# Problems on a Three-Helix Binder and Its Target

The target is a NIPSNAP domain-containing protein from Gemmatimonadota: MKTIHTSLAACLVIAAASGITETAGAQASTRAYREGSVIQVSYIRTKPGMFDRYMQYLDGPYKTNLEAQKAAGIVLDYGIYASDPRTPTDHDILLTVVYKNWGALDNLADRSDAIVNRALQSTPEQRAQQFIDRGAMRESLGSRTYQQLLLK

The binder is a 65-residue minibinder, and its starting sequence is: QEERRREQEEAILERLEKMYKKFKKDGKDSEKAKKAYKLYKLVEEALKNGGSSRAIFKLFILLNT

Modelled complex:
Amino acid sequence: MKTIHTSLAACLVIAAASGITETAGAQASTRAYREGSVIQVSYIRTKPGMFDRYMQYLDGPYKTNLEAQKAAGIVLDYGIYASDPRTPTDHDILLTVVYKNWGALDNLADRSDAIVNRALQSTPEQRAQQFIDRGAMRESLGSRTYQQLLLK
Amino acid sequence: QEERRREQEEAILERLEKMYKKFKKDGKDSEKAKKAYKLYKLVEEALKNGGSSRAIFKLFILLNT
Repeated sequence: MKTIHTSLAACLVIAAASGITETAGAQASTRAYREGSVIQVSYIRTKPGMFDRYMQYLDGPYKTNLEAQKAAGIVLDYGIYASDPRTPTDHDILLTVVYKNWGALDNLADRSDAIVNRALQSTPEQRAQQFIDRGAMRESLGSRTYQQLLLK
Repeated sequence: QEERRREQEEAILERLEKMYKKFKKDGKDSEKAKKAYKLYKLVEEALKNGGSSRAIFKLFILLNT
């Protein structure tokens, strides 16, 4: 039971209870949810003994990059999470980046390259080399993009 | 703007191809050569798809990790 309050507790579920609605305006009459932000999730497995070295990378260039994109309004937020891996091949770090919506991903490289090149003082080609060199610290296990769905 | 993105992707492709050839030729780290080849194929696929936003987004994110 949602306790609460009429807040959005997930959103404005109360709008349905108050007859309607109005919430956000848009009354998507047949849907039980609204579409929210879009989150990109990257799955990382650090090499034995390399967790702290990889965290130093994240605290340096990774953070510098994302803070510059956040200051420019391209990235809304980002997160770094340690996980308890269930097997030796599972990720132990999860990296998240939040964007406003699916449209924020359109032409993202074009909209952000100048910002990132300046913030990191590097080119995409140099970053490709650096990505491969970081393989000494971690394995990239891939990524997935999610859209938050907000219950009403 | 699309031309600039294409130039960047082609530059990355050229760099990755050089790295792949160097690692294969030197015989040093075949795992680095495999990773360079995988990234090369991802860039190549993005170019074939007309530089679709999603393929380029995935590459852009991957490079930061």

## The site

The binder's three helices lie against target helices that supply Leu105, Leu108, Ala128, Phe131 and Ile132, and against strands that supply Gln40, Tyr99, Glu139 and Ser140. In the starting model, the binder's Phe57 packs among the target's Gln40, Tyr99, Leu105 and Leu108, its Leu39 rests on Phe131 and Ile132, and its Arg5 and Lys35 form salt bridges with Asp110 and Glu139.

Structures and outcomes alike are computed, each effect coming from a comparison of how a structure prediction model rates the interfaces; nothing here is measured.

## The end of helix 3 and the middle of helix 2

Problem. Does A11K/N64M make this binder a better binder?

Solution. Yes, it is predicted to, and both mutations carry forward. On helix 1, Lys11 still packs on the target's Glu125, as Ala11 does. Near the end of helix 3, Asn64 hydrogen-bonds to the target's Asn65 and packs on Tyr62; Met64 gives up that bond and packs on Tyr62 and Leu66. Its backbone hydrogen bond to Tyr57 is unchanged. A greasy side chain probably suits Leu66 better, though the two mutations are not tested apart.

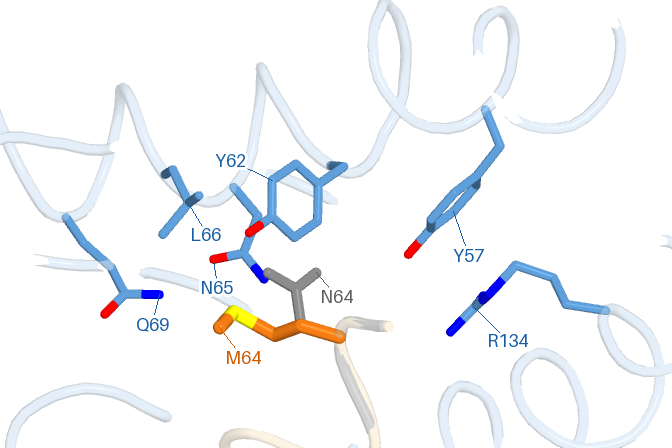
Close-up of N64M near the target's Tyr57, Tyr62, Asn65 and Leu66, with the old side chain in gray, the new one in orange and the target's residues in blue. Throughout, dashed lines are the polar contacts of just the one model drawn; the description keeps to bonds found in a majority of the models.

Problem. Would L39I/R54E be considered an affinity-maturing change?

Solution. No, it is predicted to erode affinity, and by a large margin, so the best design so far stays. Leu39, on helix 2, packs on the target's Phe131 and Ile132, while Arg54, on helix 3, only grazes Trp102. The model finds no reliable placement for the mutant, so there are no new contacts to read. Isoleucine is as greasy as leucine, so lost hydrophobicity does not explain the result.

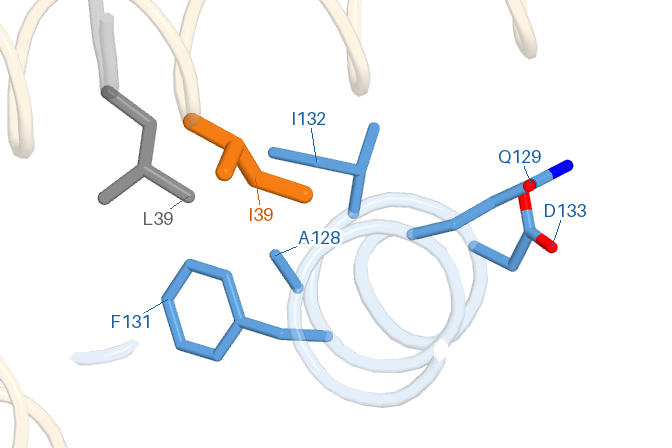
Close-up of L39I, laid onto the earlier design's pose, near the target's Ala128, Phe131 and Ile132.

Problem. I'm curious, and would appreciate your insight, about whether L39Y/F57D/L63P leaves the target bound more firmly than the best design so far does.

Solution. No, far less firmly, by prediction, and the mutant is dropped. Again no dependable pose emerges. Leu39 loses its place on Phe131 and Ile132. On helix 3, Phe57 sits among the target's Gln40, Tyr99, Leu105 and Leu108, and Leu63 packs on Ala128 and Phe131. The likeliest trouble is Asp57, which puts a charge among greasy residues, but the three mutations arrive together.

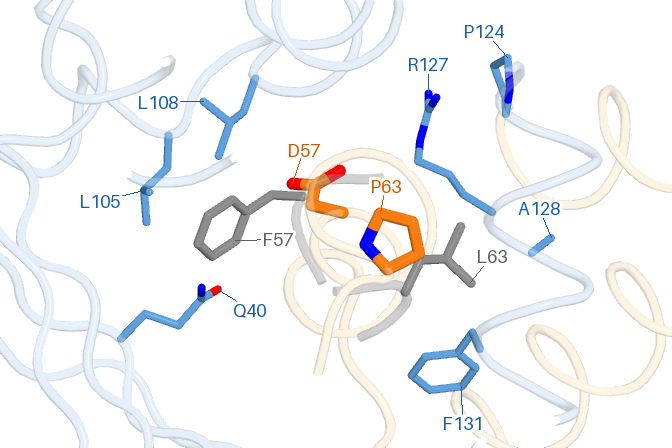
Close-up of F57D and L63P near the target's Gln40, Leu105, Leu108, Ala128 and Phe131.

Problem. quick q: does K32V/F57L/L63Y make the binder bind the target better?

Solution. No, it is predicted to bind far worse, and the best design so far is kept. Lys32, on helix 2, forms a salt bridge with the target's Asp133, which an uncharged valine cannot do. Phe57 and Leu63 change as well, and with no trustworthy pose for the mutant, the blame cannot be divided.

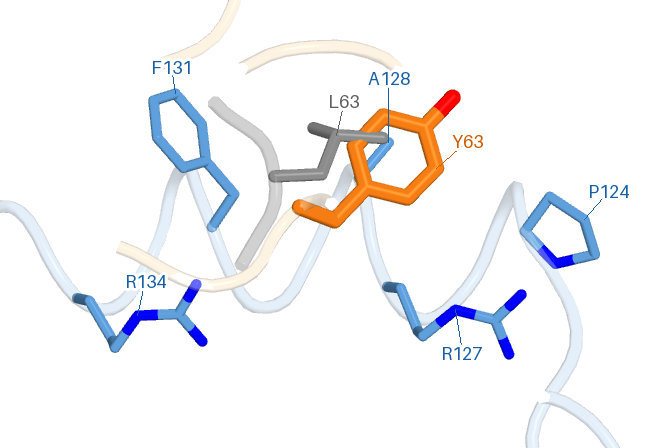
Close-up of L63Y near the target's Arg127, Ala128, Phe131 and Arg134.

Problem. Does M19R/I56L/L63F improve binding to the target?

Solution. No, it is predicted to make binding worse, so nothing carries forward. On helix 1, Met19 packs on the target's Gln129 and Ile132; Arg19 keeps Ile132, leaves Gln129 and gains a salt bridge with Asp133. Leu56 merely brushes Ala109, as Ile56 does. Phe63 keeps every contact of Leu63: Ala128, Phe131 and the backbone hydrogen bond to Arg134. These contacts do not explain the loss.

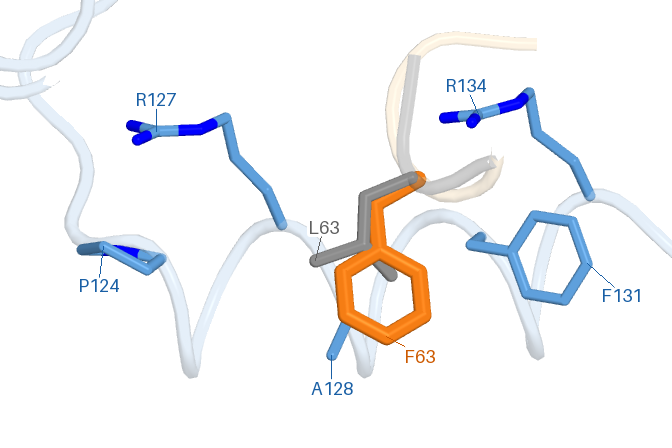
Close-up of L63F near the target's Pro124, Ala128, Phe131 and Arg134.

## Helix 1, the start of helix 2 and the final loop

Problem. I'm deciding whether to order the F23Y/L62E/T65I variant of this binder. Does it bind the target better or worse than the best design so far?

Solution. Better; binding is predicted to improve by a large margin, and all three mutations carry forward. At the end of helix 1, Phe23 has no steady contact, while Tyr23 hydrogen-bonds to the target's Gln129. On helix 3, Glu62 trades Leu62's packing on Phe131 for a hydrogen bond to Ser140. In the final loop, Ile65 packs on Ser42 as well as Ile44 and Leu95, and keeps the backbone hydrogen bonds to Tyr54, Arg134 and Arg138. Glu31, unmutated, now forms a salt bridge with Lys47. New polar partners plausibly help, but no single mutation can claim the gain.

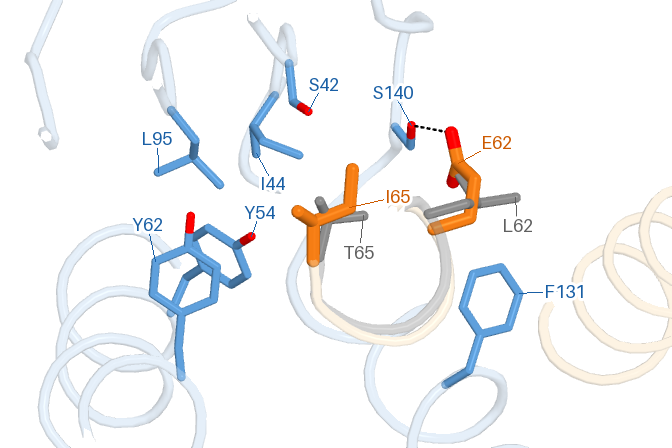
Close-up of T65I and L62E near the target's Ser42, Ile44, Leu95, Phe131 and Ser140.

Problem. Does R5A/E31D/S53Q make this binder a better binder?

Solution. No, a far worse one, by prediction; the best design so far stands. Arg5, near the start of helix 1, has a salt bridge with the target's Asp110, and alanine has no charge to replace it. At the start of helix 2, Asp31 keeps the salt bridge with Lys47 but loses Glu31's packing on Gly135. Gln53, on helix 3, gains hydrogen bonds to Asn107's side chain and backbone, evidently not enough to compensate.

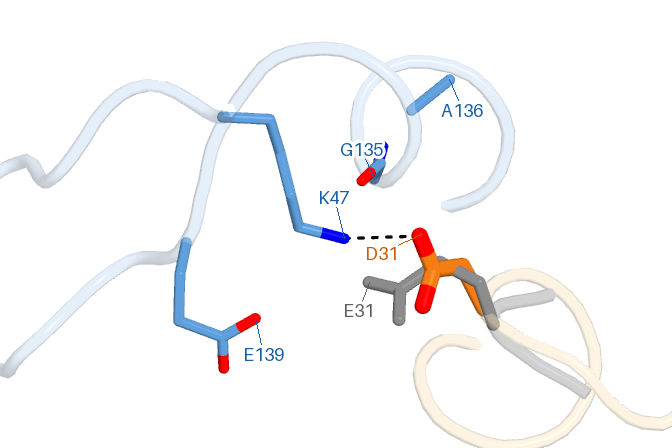
Close-up of E31D near the target's Lys47, Gly135 and Glu139.

Problem. Would R15K/E62M be considered an affinity-maturing change?

Solution. No, it is predicted to erode affinity heavily, and neither mutation is kept. On helix 1, Lys15 packs on the target's Glu125 just as Arg15 does. Met62 returns to Phe131 and loses the hydrogen bond to Ser140, which a methionine side chain is poorly suited to make. Glu31 also loses its salt bridge with Lys47. The contacts point towards position 62, without isolating it.

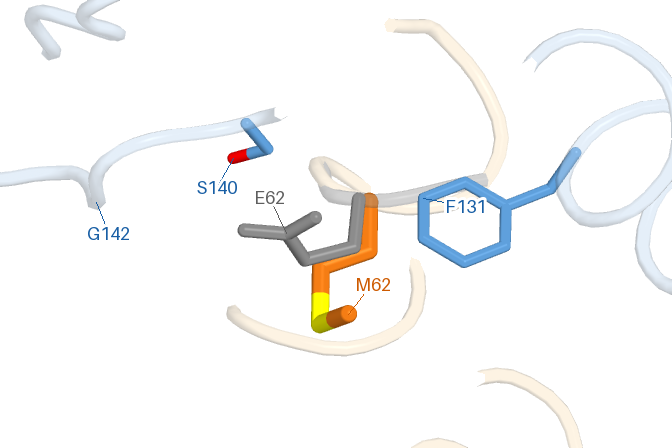
Close-up of E62M near the target's Phe131, Ser140 and Gly142.

Problem. I'm curious, and would appreciate your insight, about whether Q8T/E31D leaves the target bound more firmly than the best design so far does.

Solution. No, less firmly, by prediction, so the mutant is set aside. Gln8, on helix 1, packs on the target's Pro124; Thr8 touches nothing steadily, probably because it is shorter. Asp31 keeps both the salt bridge with Lys47 and the packing on Gly135, and is no longer close to the like-charged Glu139.

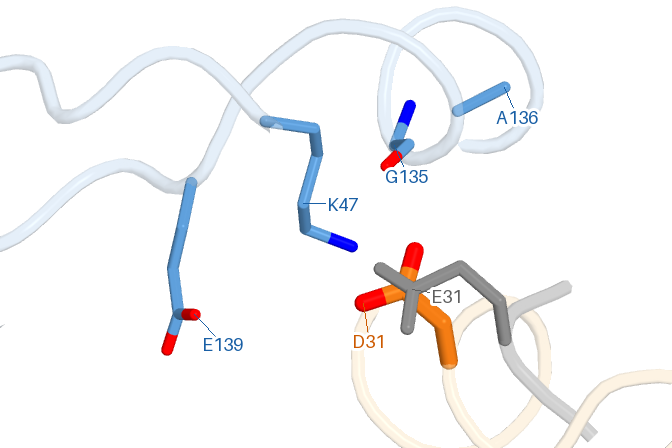
Close-up of E31D near the target's Lys47, Gly135 and Glu139.

## Helix 2 and its charged neighbours

Problem. quick q: does S30A/I61T/L63M make the binder bind the target better?

Solution. Yes, binding is predicted to go up, and the three mutations carry forward. Position 30, at the start of helix 2, has no steady contact before or after. On helix 3, Thr61 packs on the target's Gln40 as Ile61 does, while Met63 keeps Ala128 and the backbone hydrogen bond to Arg134 and adds packing on Arg127. Lys34 gains a salt bridge with Glu139. Methionine's length may help it reach Arg127, but the mutations are not separated.

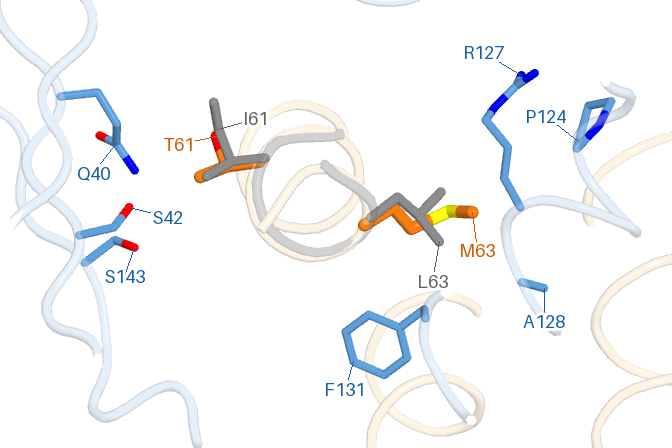
Close-up of L63M and I61T near the target's Gln40, Arg127, Ala128 and Phe131.

Problem. Does M19R/E31D improve binding to the target?

Solution. No, it is predicted to make binding much worse, and the best design so far remains. Met19 packs on the target's Gln129 and Ile132, and Glu31 holds Lys47 and Gly135. The model cannot place this mutant with confidence, so no replacement contacts explain the fall. Swapping a greasy side chain for a charged one at position 19 is a plausible contributor.

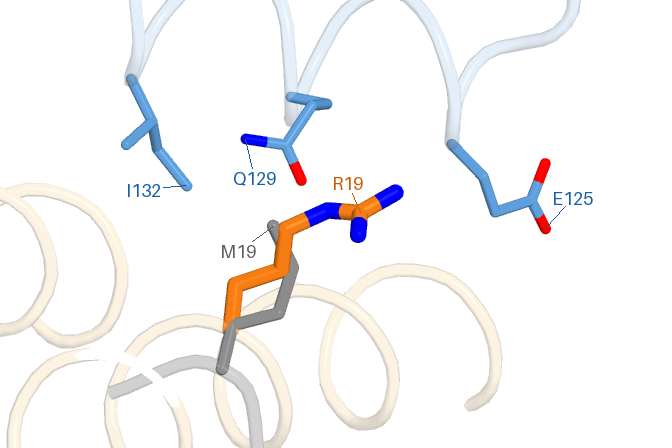
Close-up of M19R, laid onto the earlier design's pose, near the target's Glu125, Gln129 and Ile132.

Problem. I'm deciding whether to order the E14K/K32N/K35A variant of this binder. Does it bind the target better or worse than the best design so far?

Solution. Worse; binding is predicted to drop sharply, and the mutant is rejected. Position 14, on helix 1, has no steady contact either way. On helix 2, Asn32 still packs on the target's Ile132 but loses Lys32's salt bridge with Asp133. Ala35 keeps Phe131 and Ile132 but loses Gly135 and the salt bridge with Glu139. Two lost charge pairs offer a reasonable explanation.

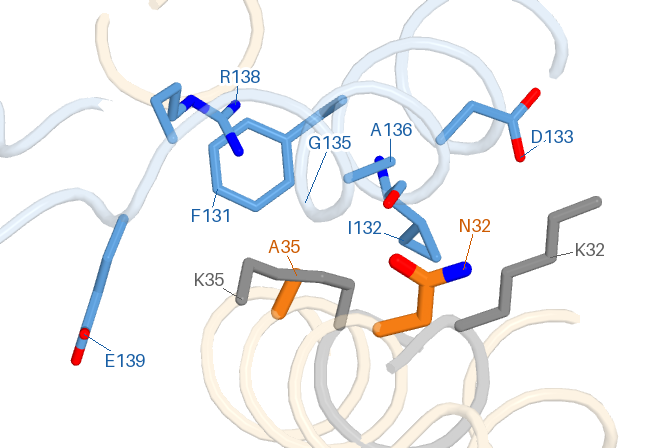
Close-up of K35A and K32N near the target's Ile132, Asp133, Gly135 and Glu139.

Problem. Does D29K/K32N/S53Q make this binder a better binder?

Solution. No, a far worse one, by prediction, and nothing is carried forward. Asp29, in the loop before helix 2, has no steady contact, and Ser53 only skims the target's Asp106 and Asn107. Lys32 has the most to lose: packing on Ile132 and a salt bridge with Asp133 that neutral asparagine cannot form. The mutant has no reliable pose to confirm this.

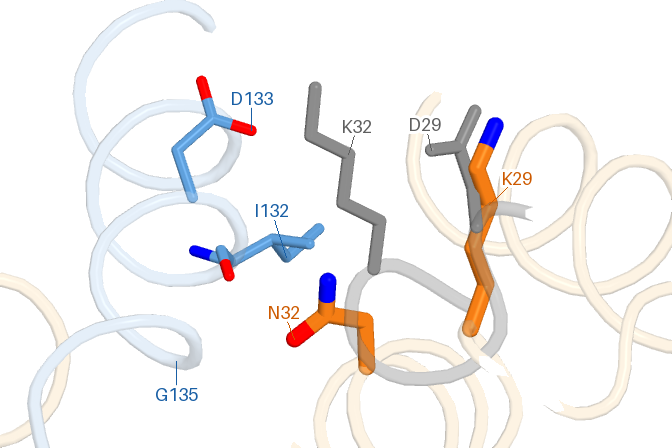
Close-up of K32N and D29K near the target's Ile132, Asp133 and Gly135.

## The helix 2 face and the pocket around position 57

Problem. Would K35R/L39M/E62M be considered an affinity-maturing change?

Solution. No, it is predicted to erode affinity, again by a large margin, so the best design so far holds. Arg35 hydrogen-bonds to the backbone of the target's Ile132 but loses Phe131 and the salt bridge with Glu139. Met39 keeps Leu39's packing on Ala128 and Phe131. Met62 swaps Ser140 for Phe131, and Glu31 loses Lys47. The lost polar and charged pairings may outweigh the new packing.

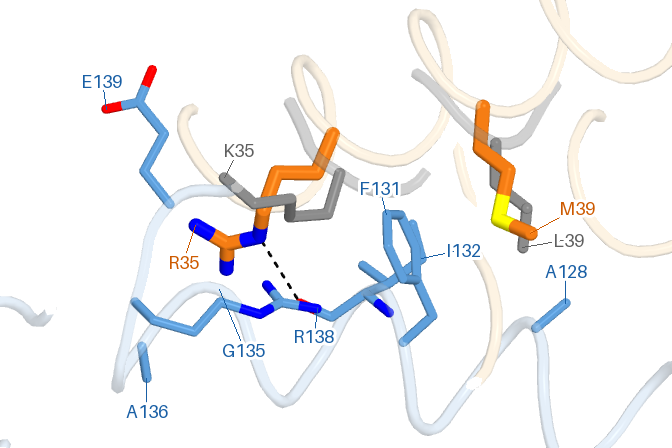
Close-up of K35R and L39M near the target's Ala128, Phe131, Ile132 and Glu139.

Problem. I'm curious, and would appreciate your insight, about whether K32N/F57L leaves the target bound more firmly than the best design so far does.

Solution. No, far less firmly, by prediction, and both mutations are discarded. Leu57 keeps the target's Gln40, Tyr99 and Leu105 but loses Leu108, perhaps because it is smaller than phenylalanine. Asn32 keeps Ile132 without the salt bridge to Asp133, and Lys34 loses its own with Glu139.

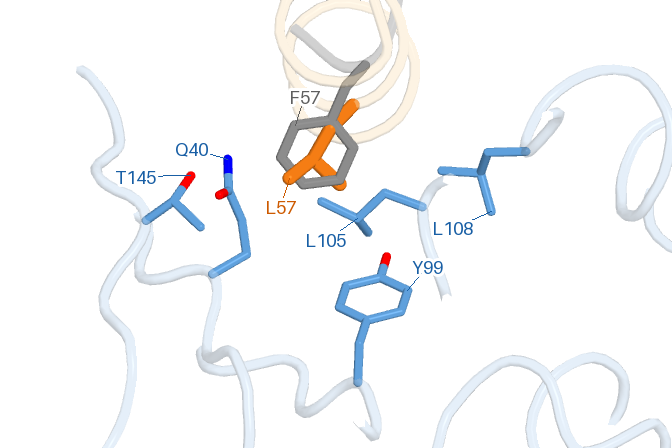
Close-up of F57L near the target's Gln40, Tyr99, Leu105 and Leu108.

Problem. quick q: does M19L/E31P/A36G make the binder bind the target better?

Solution. No, it is predicted to bind far worse, and the best design so far is unchanged. Met19 packs on the target's Gln129 and Ile132, Glu31 pairs with Lys47, and Ala36, on helix 2, packs on Ile132. No confident placement survives. Proline and glycine both tend to disturb helices, which may matter more here than any single contact.

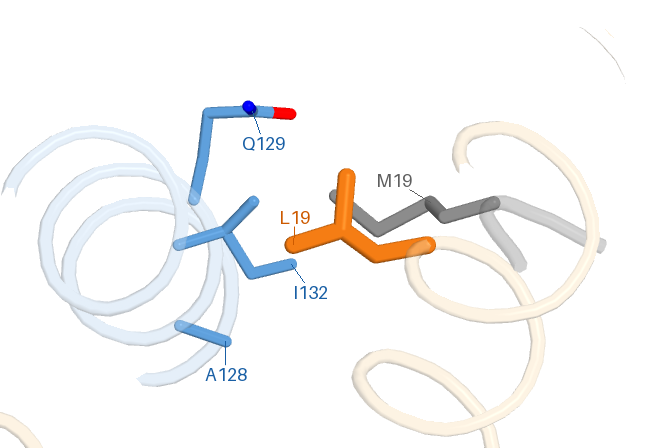
Close-up of M19L, laid onto the earlier design's pose, near the target's Ala128, Gln129 and Ile132.

Problem. Does K34H/M63Y/M64Y improve binding to the target?

Solution. No, it is predicted to make binding much worse, so the mutant goes no further. Lys34 has a salt bridge with the target's Glu139, Met63 packs on Arg127 and Ala128, and Met64 packs on Tyr62 and Leu66. The mutant has no dependable pose. Two bulky, rigid aromatics in place of flexible methionines may simply fit poorly.

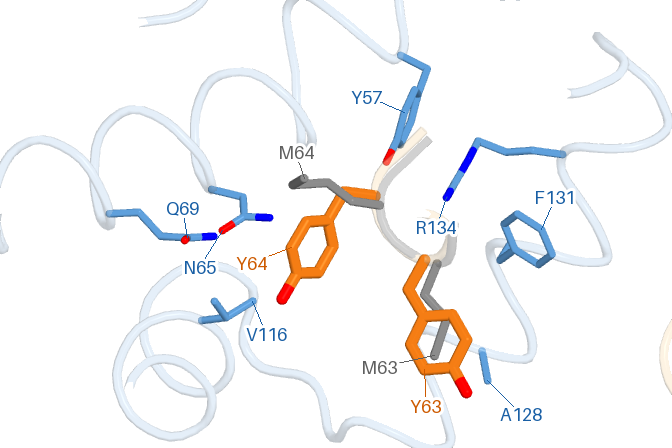
Close-up of M64Y and M63Y near the target's Tyr57, Asn65, Ala128 and Phe131.

Problem. I'm deciding whether to order the K35R/F57H/M64Q variant of this binder. Does it bind the target better or worse than the best design so far?

Solution. Worse; binding is predicted to drop by a large margin, and none of the three is kept. His57 hydrogen-bonds to the target's Gln40 and packs on Leu105, but loses Tyr99 and Leu108. Gln64 hydrogen-bonds to Asn65 and Gln69 but leaves Tyr62 and Leu66. Arg35 loses the salt bridge with Glu139 and sits near the like-charged Lys47. More polar side chains seem a poor trade for greasy packing at 57 and 64.

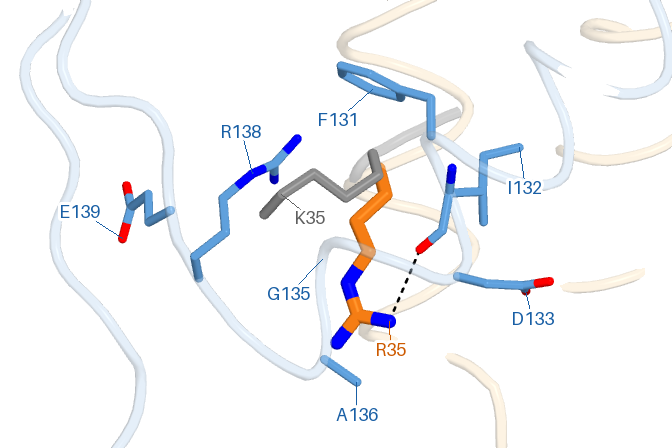
Close-up of K35R near the target's Phe131, Ile132, Gly135 and Glu139.

## What this target wants from a binder

The best design overall carries A11K, F23Y, S30A, I61T, L62E, L63M, N64M and T65I, and is predicted to bind far better than the start: QEERRREQEEKILERLEKMYKKYKKDGKDAEKAKKAYKLYKLVEEALKNGGSSRAIFKLFTEMMI

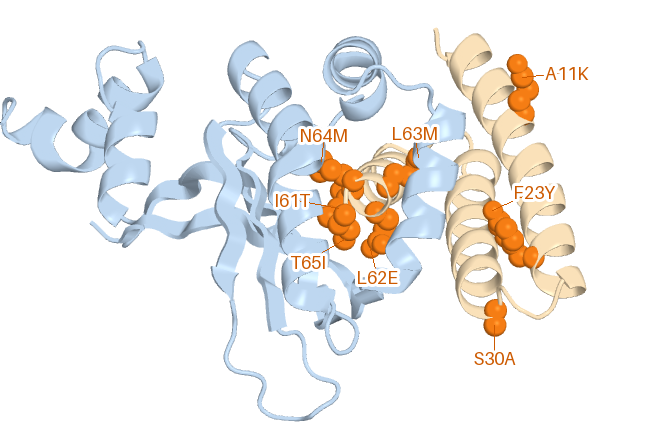
The whole final complex, target in pale blue and binder in pale orange, with the side chains that differ from the start as orange spheres.

The predictions favor a greasy core with charged and polar partners around it. Position 57 wants phenylalanine against Tyr99, Leu105 and Leu108; aspartate, leucine and histidine all appear only in losing mutants. Leucine at 39 and methionine at 19 likewise outlast every replacement tried. At the end of helix 3, methionine at 63 and 64 and isoleucine at 65 belong to the winning sets, while aromatics at 63 and tyrosine or glutamine at 64 appear only in losing ones.

Around that core, the predictions favor lysine at 32 and 35, facing Asp133 and Glu139, and glutamate at 31 and 62, facing Lys47 and Ser140. Arginine at 5, facing Asp110, looks worth keeping too. What to avoid is removing these charges, shortening Glu31, or putting proline in the helices.

Nearly all these mutations are tested in company, so each lesson is a leaning, not a proof, and whether any of these designs really binds remains unknown.